# Mutating an antibody Fv against a NIPSNAP domain

The target was a NIPSNAP domain-containing protein from Terrabacteria group bacterium ANGP1.

Target sequence: MILVHQRYFAQPGLRDRVLDTRIEASRRLGELGVPRGRIWVPVGGEPGIDPAGLPDVIWECTYPDLAERERARAFQEGDQAFAAIRARQGTQLARWVREHYRLVE

Starting Fv, numbered sequentially along each chain: VH: EVQLVQSGAEVKKPGESLRISCKGSGYTTTYSLVSWVRQMPGKGLEWMGRIDLEYGLTNYSPSFQGHVTLSADKSISTAYLQWSSLKASDTAIYYCAREEYEGGKYLISWGQGTLVTVSS VL: DIQMTQSPSSLSASVGDRVTITCRASQSDDGILNWYQQKPGKAPKLLIYAISTLQSGVPSRFSGRLSGTDFTLTISSLQPEDFATYYCQQDYFTSVTFGQGTKVEIK

This is the structural model for those sequences.
């Protein structure tokens, strides 16, 4: 099982806009018949944590294996509506990180 | 077909300011993005940055961050590329490219280019 | 950091030849990859959007595909009007990168 984990760091004042655009992106994934994943936002009250290291929005999704992850990605990369949502999201971000993990237990 | 019209060629001296424009005719959309692309004489294409025409949000290439300013006036469908102090190395052709998602279709249009010559 | 390696930097070919141009991203993940044609003194023209989608008015001799980490542009039978410089471009959220270009010249 493969986990894809994406951390989004919004441009100043744009956290809610990044969240809304990520929700729109996940809705489109559902329309394409691929896994939507889950969206997370931070819970307030995290004193002593370096704010520059905390994401504003997290998206994560699990896939049975890398082949299924690549198949889902192919549907996304070929979809004009998803491409437009992604381009808009890019202008809302200061930076972002994508990581892949394998399930051990 | 939609075309972008860029402002005319410029001849400038080092240290002068300049703003060039890119105006779209015939449409307005919520998802319009304008990129600026530099092409130095005899060289390839270099992405400089882009601006969201609706909200004025920008992304800059690291090579151009702090060296140019992108702006827009959505009321006239116009994007701007601006230098506060030109250098001779800014001599190039500058293209704008506008991406739009309209009626379920992705559209991309290019301006004709603006030649900027910076020499003493 | 996404970097695009485009090859070859130039090639010589005859009318009717099959031509293949390759673009490799340092990461093959979730970027929109486009192909452009540019003739001297002209603005770039979009040929292919999102790996393989031909733009309206682009001849069917042009095709794009992804195999592994390699994005390819193929011209199945080169025509006189196809002598130009070709660029790949990847749009990857916060950044856009062009390949260095491939000049297709008459043999």
């Amino acid at each position: 099982m493969i986990l894809v984990h994406q951390r989004y760091f919004a441009q100043p004042g744009l956290r809610d806009r990044v969240l809304d655009t990520r929700i729109e992106a996940s809705r489109r994934l559902g329309e394409l018949g691929v896994p939507r994943g889950r969206i997370w936002v931070p819970v307030g009250g995290e004193p002593g944590i370096d704010p520059a290291g905390l994401p504003d929005v997290i998206w994560e999704c699990t896939y049975p294996d890398l082949a299924e992850r690549e198949r889902a990605r192919a549907f996304q990369e070929g979809d004009q509506a998803f491409a437009a949502i992604r381009a808009r999201q890019g202008t809302q971000l200061a930076r972002w990180v994508r990581e892949h993990y394998r399930l051990v237990e | 077909e939609v075309q972008l019209v860029q402002s005319g060629a410029e001849v400038k001296k080092p240290g002068e300011s300049l703003r060039i424009s890119c105006k779209g005719s015939g449409y307005t959309t919520t998802y319009s993005l304008v990129s600026w692309v530099r092409q130095m004489p005899g060289k390839g294409l270099e992405w400089m940055g882009r601006i969201d025409l609706e909200y004025g949000l920008t992304n800059y290439s690291p090579s151009f961050q702090g060296h140019v300013t992108l702006s827009a006036d959505k009321s006239i469908s116009t994007a701007y590329l601006q230098w506060s102090s030109l250098k001779a190395s800014d001599t190039a052709i500058y293209y704008c490219a506008r991406e739009e998602y309209e009626g379920g279709k992705y559209l991309i249009s290019w301006g004709q280019g603006t030649l900027v010559t910076v020499s003493s | 950091d996404i970097q695009m390696t485009q090859s070859p930097s130039s090639l010589s070919a005859s009318v009717g030849d099959r031509v293949t141009i390759t673009c490799r991203a340092s990461q093959s993940d979730d970027g929109i990859l486009n192909w452009y044609q540019q003739k001297p003194g002209k603005a770039p023209k979009l040929l292919i959007y999102a790996i393989s989608t031909l733009q309206s008015g682009v001849p069917s001799r042009f095709s794009g595909r992804l195999s592994g980490t390699d994005f390819t542009l193929t011209i199945s039978s080169l025509q006189p009007e196809d002598f130009a410089t070709y660029y790949c471009q990847q749009d990857y959220f916060t950044s856009v990168t062009f390949g260095q270009g491939t000049k297709v010249e008459i043999k």

All structures and binding outcomes here were computed predictions, not measurements.

## The light-chain loops

The VL Ser52Arg + VL Thr94Leu variant was predicted to bind less tightly than the starting design. VL Ser52 had made no steady contact, while VL Thr94 had rested against target Leu93. The variant gave no reliable pose, so neither mutation could be singled out.

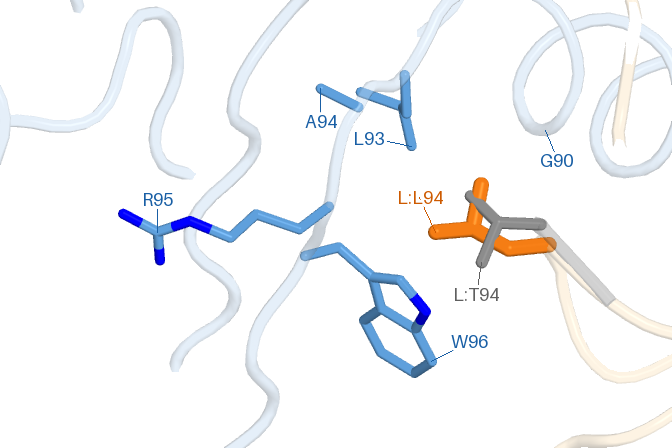
VL Thr94Leu near target Leu93 and Trp96, with the old side chain gray, the new one orange and target residues blue. In every panel, a dashed line is a polar contact in that particular model; some don't hold up in repeat predictions, and the text doesn't count them.

The predicted effect of VL Ser28Trp + VL Thr94Leu was a large drop in binding against the starting design. VL Ser28 had only grazed target Arg73, and tryptophan may have been too bulky there. The complex could not be modelled with confidence, and although both variants shared VL Leu94, neither tested it alone.

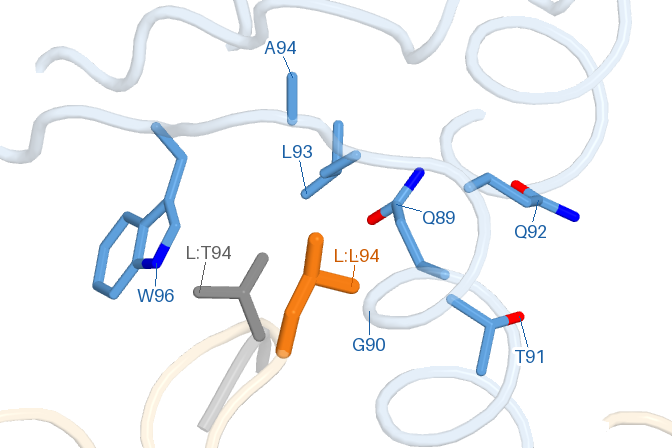
VL Thr94Leu, overlaid on the earlier pose, near target Gly90, Leu93 and Trp96.

## CDR-H2 and the loops along the target helix

VH Leu57Ala was predicted to benefit binding, and replaced the starting design as the current lead. Leucine had touched target Leu14 and Thr91, whereas alanine kept only Thr91. Elsewhere, VH Arg50 reached Thr91, VH Tyr55 hydrogen-bonded to target Arg17, and VL Tyr49 met target Ala83. The smaller side chain perhaps let its neighbours settle closer.

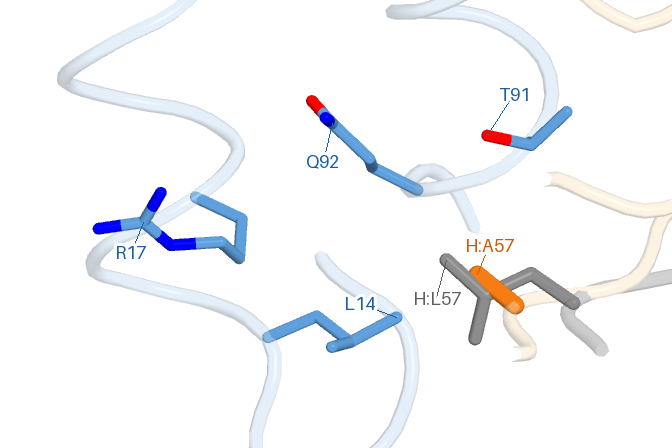
VH Leu57Ala near target Leu14, Arg17 and Thr91.

The VL Ile32His variant was predicted to bind far less tightly than the current lead. Isoleucine had lain against target Ala83, and histidine yielded no dependable pose. A polar ring was plausibly a poor partner for that small, nonpolar helix residue.

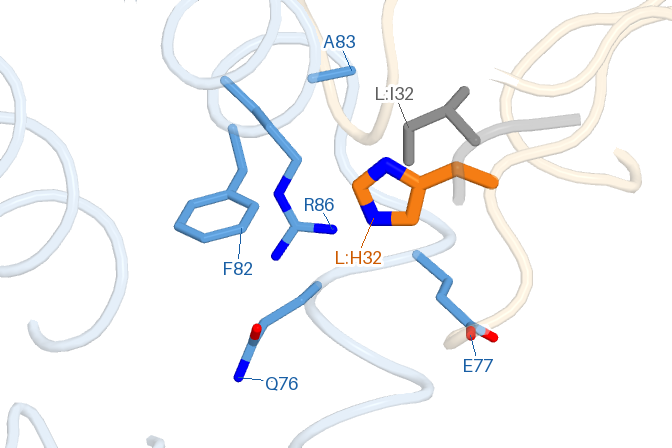
VL Ile32His, overlaid on the earlier pose, near target Glu77, Ala83 and Arg86.

With VL Asp91Gly + VL Phe93Leu, predicted binding fell far below the current lead. VL Asp91 had only brushed target Ala87, but VL Phe93 had nestled against target Arg86, Gln89 and Trp96. No convincing pose emerged. Losing the ring or loosening CDR-L3 with glycine could each have been responsible.

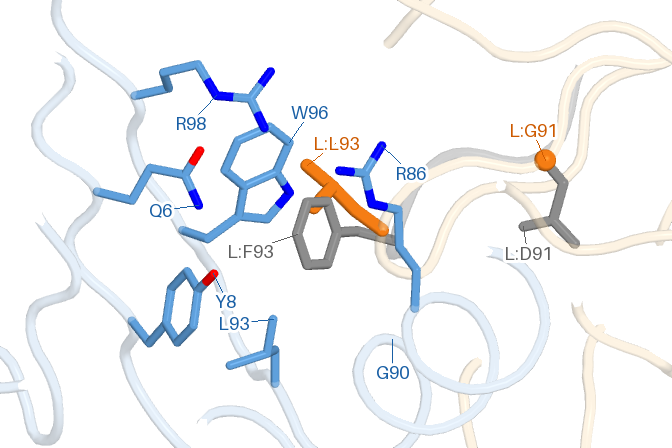
VL Asp91Gly + VL Phe93Leu, overlaid on the earlier pose, near target Arg86, Leu93 and Trp96.

VH Tyr31Thr + VH Asp52Tyr was likely very detrimental to binding relative to the current lead. VH Tyr31 had leaned on target Arg88, and VH Asp52 had lightly touched Arg88 and Thr91. The variant's placement was uncertain, but the pair shrank one neighbour of that arginine and removed the other's complementary charge.

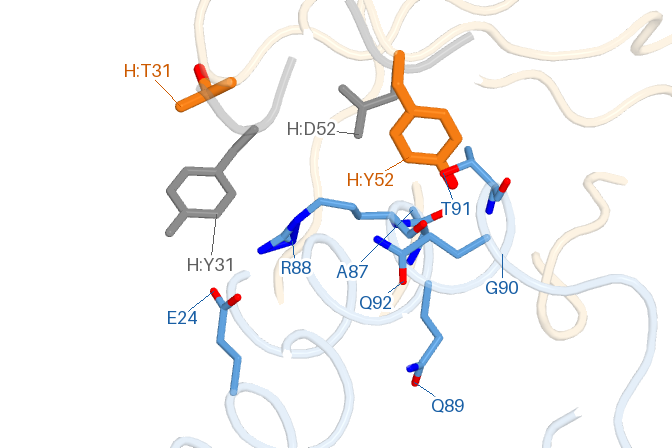
VH Tyr31Thr + VH Asp52Tyr, overlaid on the earlier pose, near target Arg88 and Thr91.

The VH Thr58Lys variant was predicted to bind much more tightly and became the current lead. Position 58 kept its main-chain hydrogen bond to target Gln11 and added a backbone-to-backbone one with target Thr91. A better-seated loop may have helped, though the contacts did not explain why lysine in particular was favored.

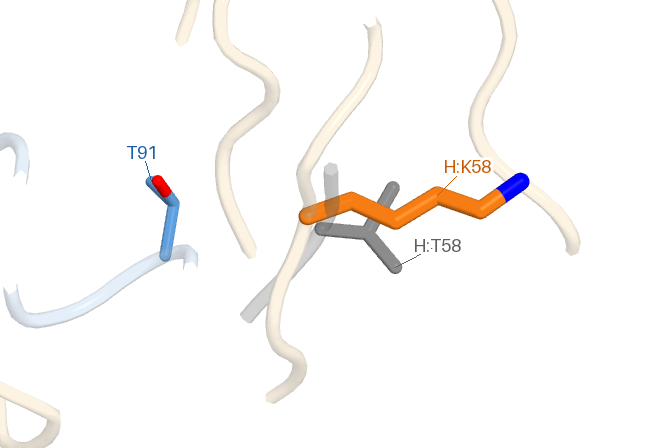
VH Thr58Lys beside target Thr91.

The computed effect of VH Tyr55Glu + VH Asn59Arg was a steep loss against the current lead. VH Tyr55 had lain against target Arg17, and VH Asn59 against target Thr91. Glutamate might seem a natural partner for Arg17, but no reliable pose formed. Either the lost ring or the longer side chain at VH 59 could have been the cause.

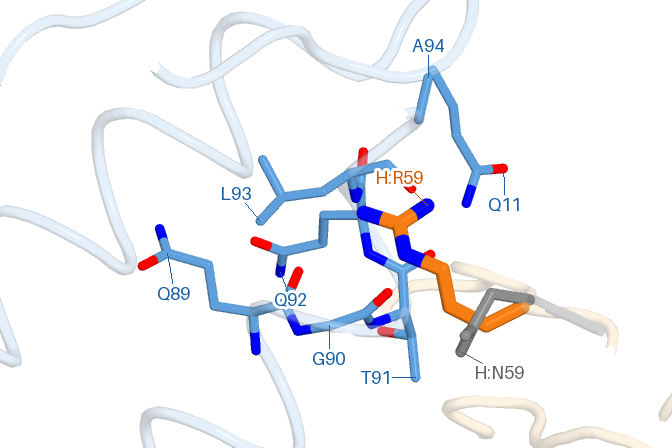
VH Asn59Arg, overlaid on the earlier pose, near target Gln11, Gly90 and Thr91.

## The CDR3 loops and CDR-H1

VL Phe93Gly was predicted to be highly detrimental relative to the current lead. The ring had contacted target Arg86, Gln89, Leu93 and Trp96, and without it the Fv could not be placed confidently. This single mutation suggested that the ring anchored CDR-L3 between the target's helix and strand, although glycine's flexibility may also have hurt.

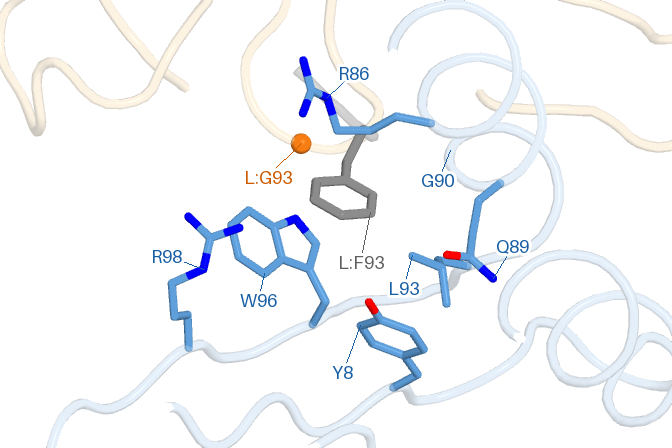
VL Phe93Gly, overlaid on the earlier pose, near target Arg86, Gln89, Leu93 and Trp96.

The VH Tyr101Leu + VL Tyr92Asp variant bound more tightly in the model and became the current lead. VH Leu101 kept target Ala81 and Ala84 but gave up Gln80. VL Tyr92 had touched target Arg86 and Trp96 and hydrogen-bonded to Arg98; aspartate stayed against Trp96 and formed salt bridges with both arginines. Target Arg88 also gained a backbone hydrogen bond from VH Thr30, a salt bridge with VH Asp52 and packing from VH Tyr55. Both substitutions made chemical sense, but their contributions could not be separated.

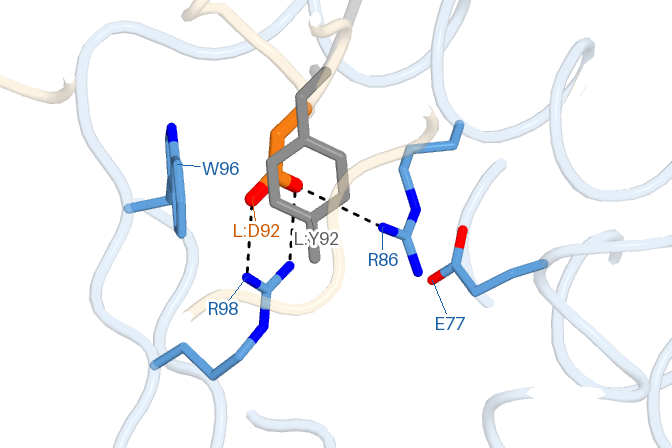
VL Tyr92Asp near target Arg86, Trp96 and Arg98.

Predicted binding for VH Tyr31Glu + VL Asp92Arg was sharply reduced from the current lead, with no trustworthy pose. VH Tyr31 had covered target Ala84, Ile85 and Arg88, so glutamate put a charge on a partly nonpolar patch. VL Arg92 reversed the charge that had paired with target Arg86 and Arg98. Either could have done the damage.

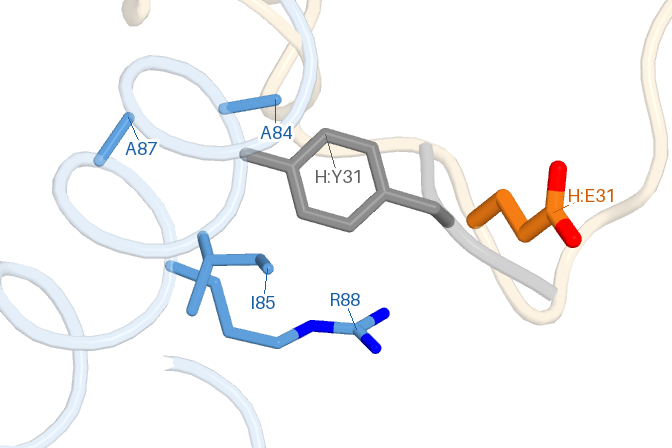
VH Tyr31Glu, overlaid on the earlier pose, near target Ala84, Ile85 and Arg88.

VH Tyr31Asp alone was likely detrimental to binding relative to the current lead. Aspartate formed a salt bridge with target Arg88 but gave up the packing on Ala84, Ile85 and Arg88. VL Ile51 picked up target Glu77, while VH Thr30 and VH Asp52 lost their bonds to Arg88, and VH Tyr55 its hydrogen bond to target Arg17. The new salt bridge apparently just displaced an existing one, at the cost of nonpolar contact.

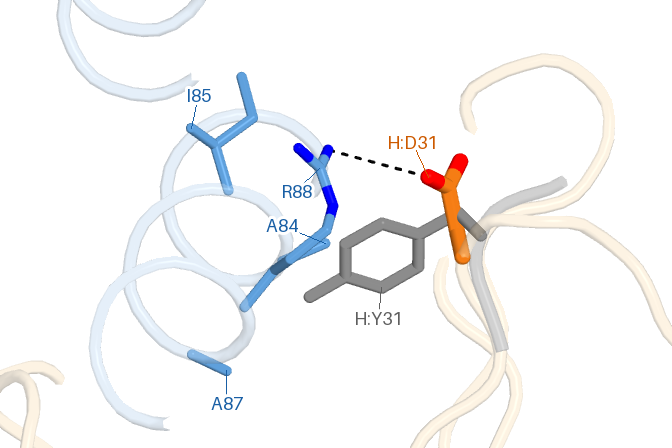
VH Tyr31Asp near target Ala84, Ile85 and Arg88.

The VH Tyr31Ile + VL Thr94Leu variant was predicted to bind more tightly and took over as the current lead. VH Ile31 kept target Ile85 and Arg88, leaving Ala84, which VH Tyr106 now touched. VL Thr94 had contacted target Gly90 and Leu93 and hydrogen-bonded to Trp96; leucine instead packed against Leu93 and Trp96. VL Phe93 gained target Ala83 and Ala87, while VL Asp30 lost target Arg73 and VL Tyr49 lost Ala83.

Better nonpolar fit plausibly explained the gain, though neither mutation was isolated. VL Leu94 was evidently acceptable here, so its earlier losses may have reflected its partners or the different background.

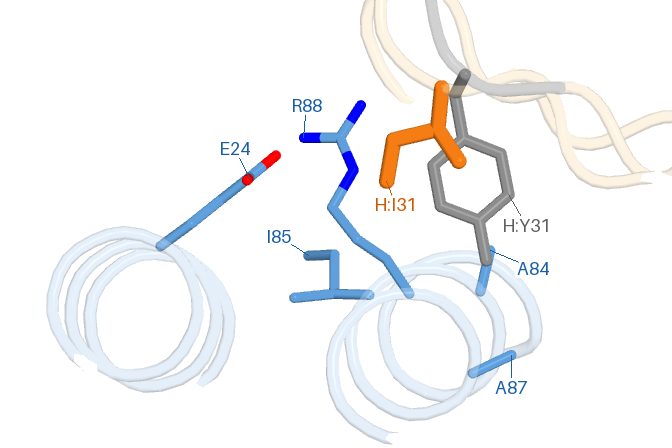
VH Tyr31Ile near target Ala84, Ile85 and Arg88.

## Around target Arg88 and Gln80

The modelled effect of VH Tyr55Arg was a large reduction in binding from the current lead. Tyrosine had rested against target Arg17 and Arg88, and a positive charge between them would probably be repelled. No reliable pose was available to confirm this.

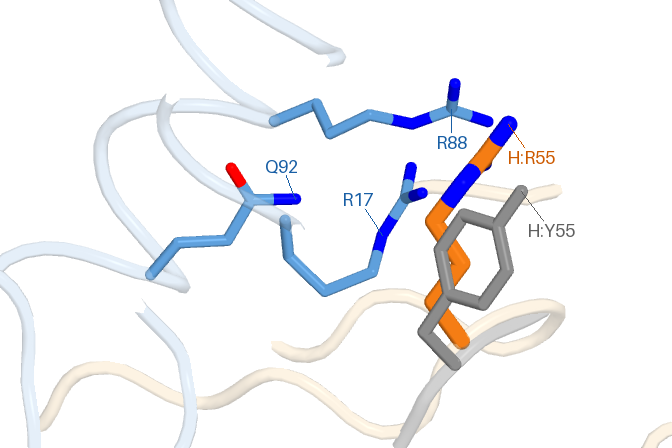
VH Tyr55Arg, overlaid on the earlier pose, near target Arg17 and Arg88.

VH Ile31Tyr + VH Leu101Phe was predicted to weaken binding relative to the current lead. The restored tyrosine kept target Ile85 and Arg88, added Ala84 and hydrogen-bonded to Glu24. Phenylalanine kept target Ala81 and Ala84 but traded Ile85 for Gln80. VH Tyr106 gained a backbone hydrogen bond to Gln80 and VL Asp30 a salt bridge with target Arg86. However, VH Arg50 lost target Ala87, VH Tyr106 lost Ala84, and VL Asp29 lost its hydrogen bond to target Arg73. The larger rings perhaps shifted the fit, but the contacts gave no clear explanation.

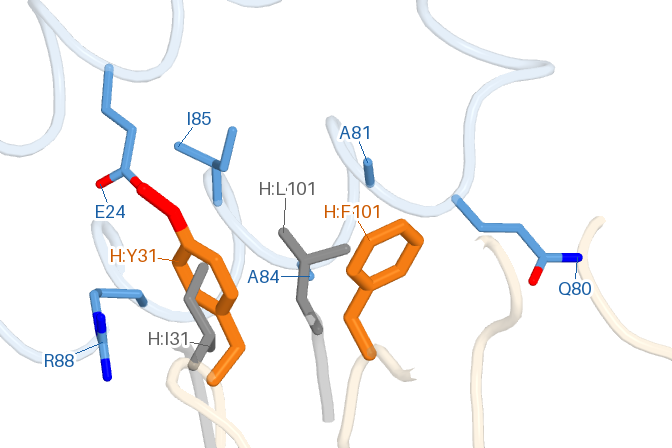
VH Ile31Tyr + VH Leu101Phe near target Glu24, Gln80, Ala84, Ile85 and Arg88.

The framework variant VL Tyr49Trp was predicted to bind about as tightly as the current lead and was not carried forward. Tryptophan kept target Gly78 and Gln80 and added Asp79 and Ala83, but lost tyrosine's hydrogen bond to the Glu77 backbone. VH Ile31 gained target Ala84, while VL Asp92 lost its backbone hydrogen bond to target Trp96. Extra packing seemed to offset the lost bonds.

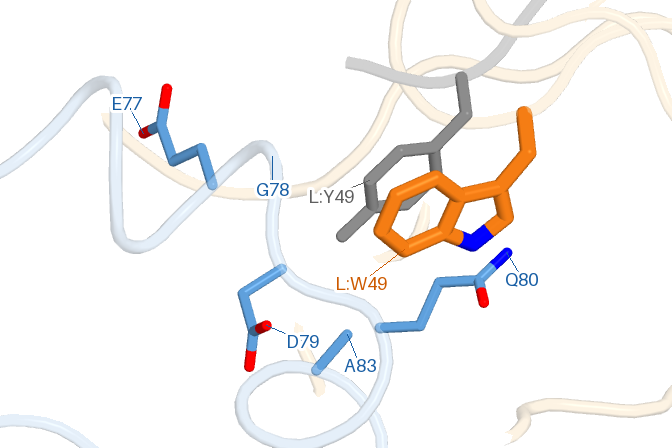
VL Tyr49Trp near target Glu77, Gly78, Asp79, Gln80 and Ala83.

## What the target wanted

The best design carried VH Tyr31Ile + Leu57Ala + Thr58Lys + Tyr101Leu and VL Tyr92Asp + Thr94Leu. It had a confidently modelled interface and was predicted to bind far better than the start.

Final Fv: VH: EVQLVQSGAEVKKPGESLRISCKGSGYTTTISLVSWVRQMPGKGLEWMGRIDLEYGAKNYSPSFQGHVTLSADKSISTAYLQWSSLKASDTAIYYCAREELEGGKYLISWGQGTLVTVSS VL: DIQMTQSPSSLSASVGDRVTITCRASQSDDGILNWYQQKPGKAPKLLIYAISTLQSGVPSRFSGRLSGTDFTLTISSLQPEDFATYYCQQDDFLSVTFGQGTKVEIK

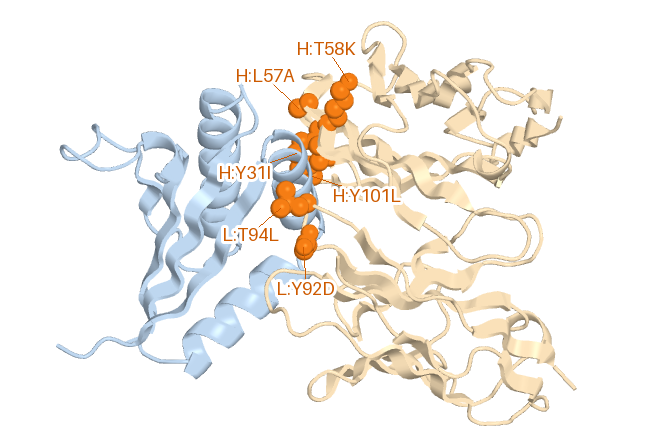
The final complex, with the target pale blue, the binder pale orange and side chains that differ from the start as orange spheres.

The predictions favored nonpolar side chains along the target helix from Ala81 to Arg88. These were aliphatic at VH 31 and VH 101, though both were adopted in paired mutations, and phenylalanine at VL 93. VL Leu94 covered target Leu93 and Trp96, and VL 32 preferred isoleucine to histidine. Near target Thr91, the models favored a small residue at VH 57 and lysine at VH 58, whose backbone made the hydrogen bonds.

Around the target's arginines, they favored tyrosine at VH 55 and aspartate at VH 52 and VL 92, although VL Asp92 kept only a backbone hydrogen bond to Trp96 in the final model. VL 49 accepted tyrosine or tryptophan.

The changes to avoid, by these predictions, were stripping the ring from VL 93, placing positive charge against the target's arginines, and trading nonpolar packing at VH 31 for an acid, even one that made a salt bridge.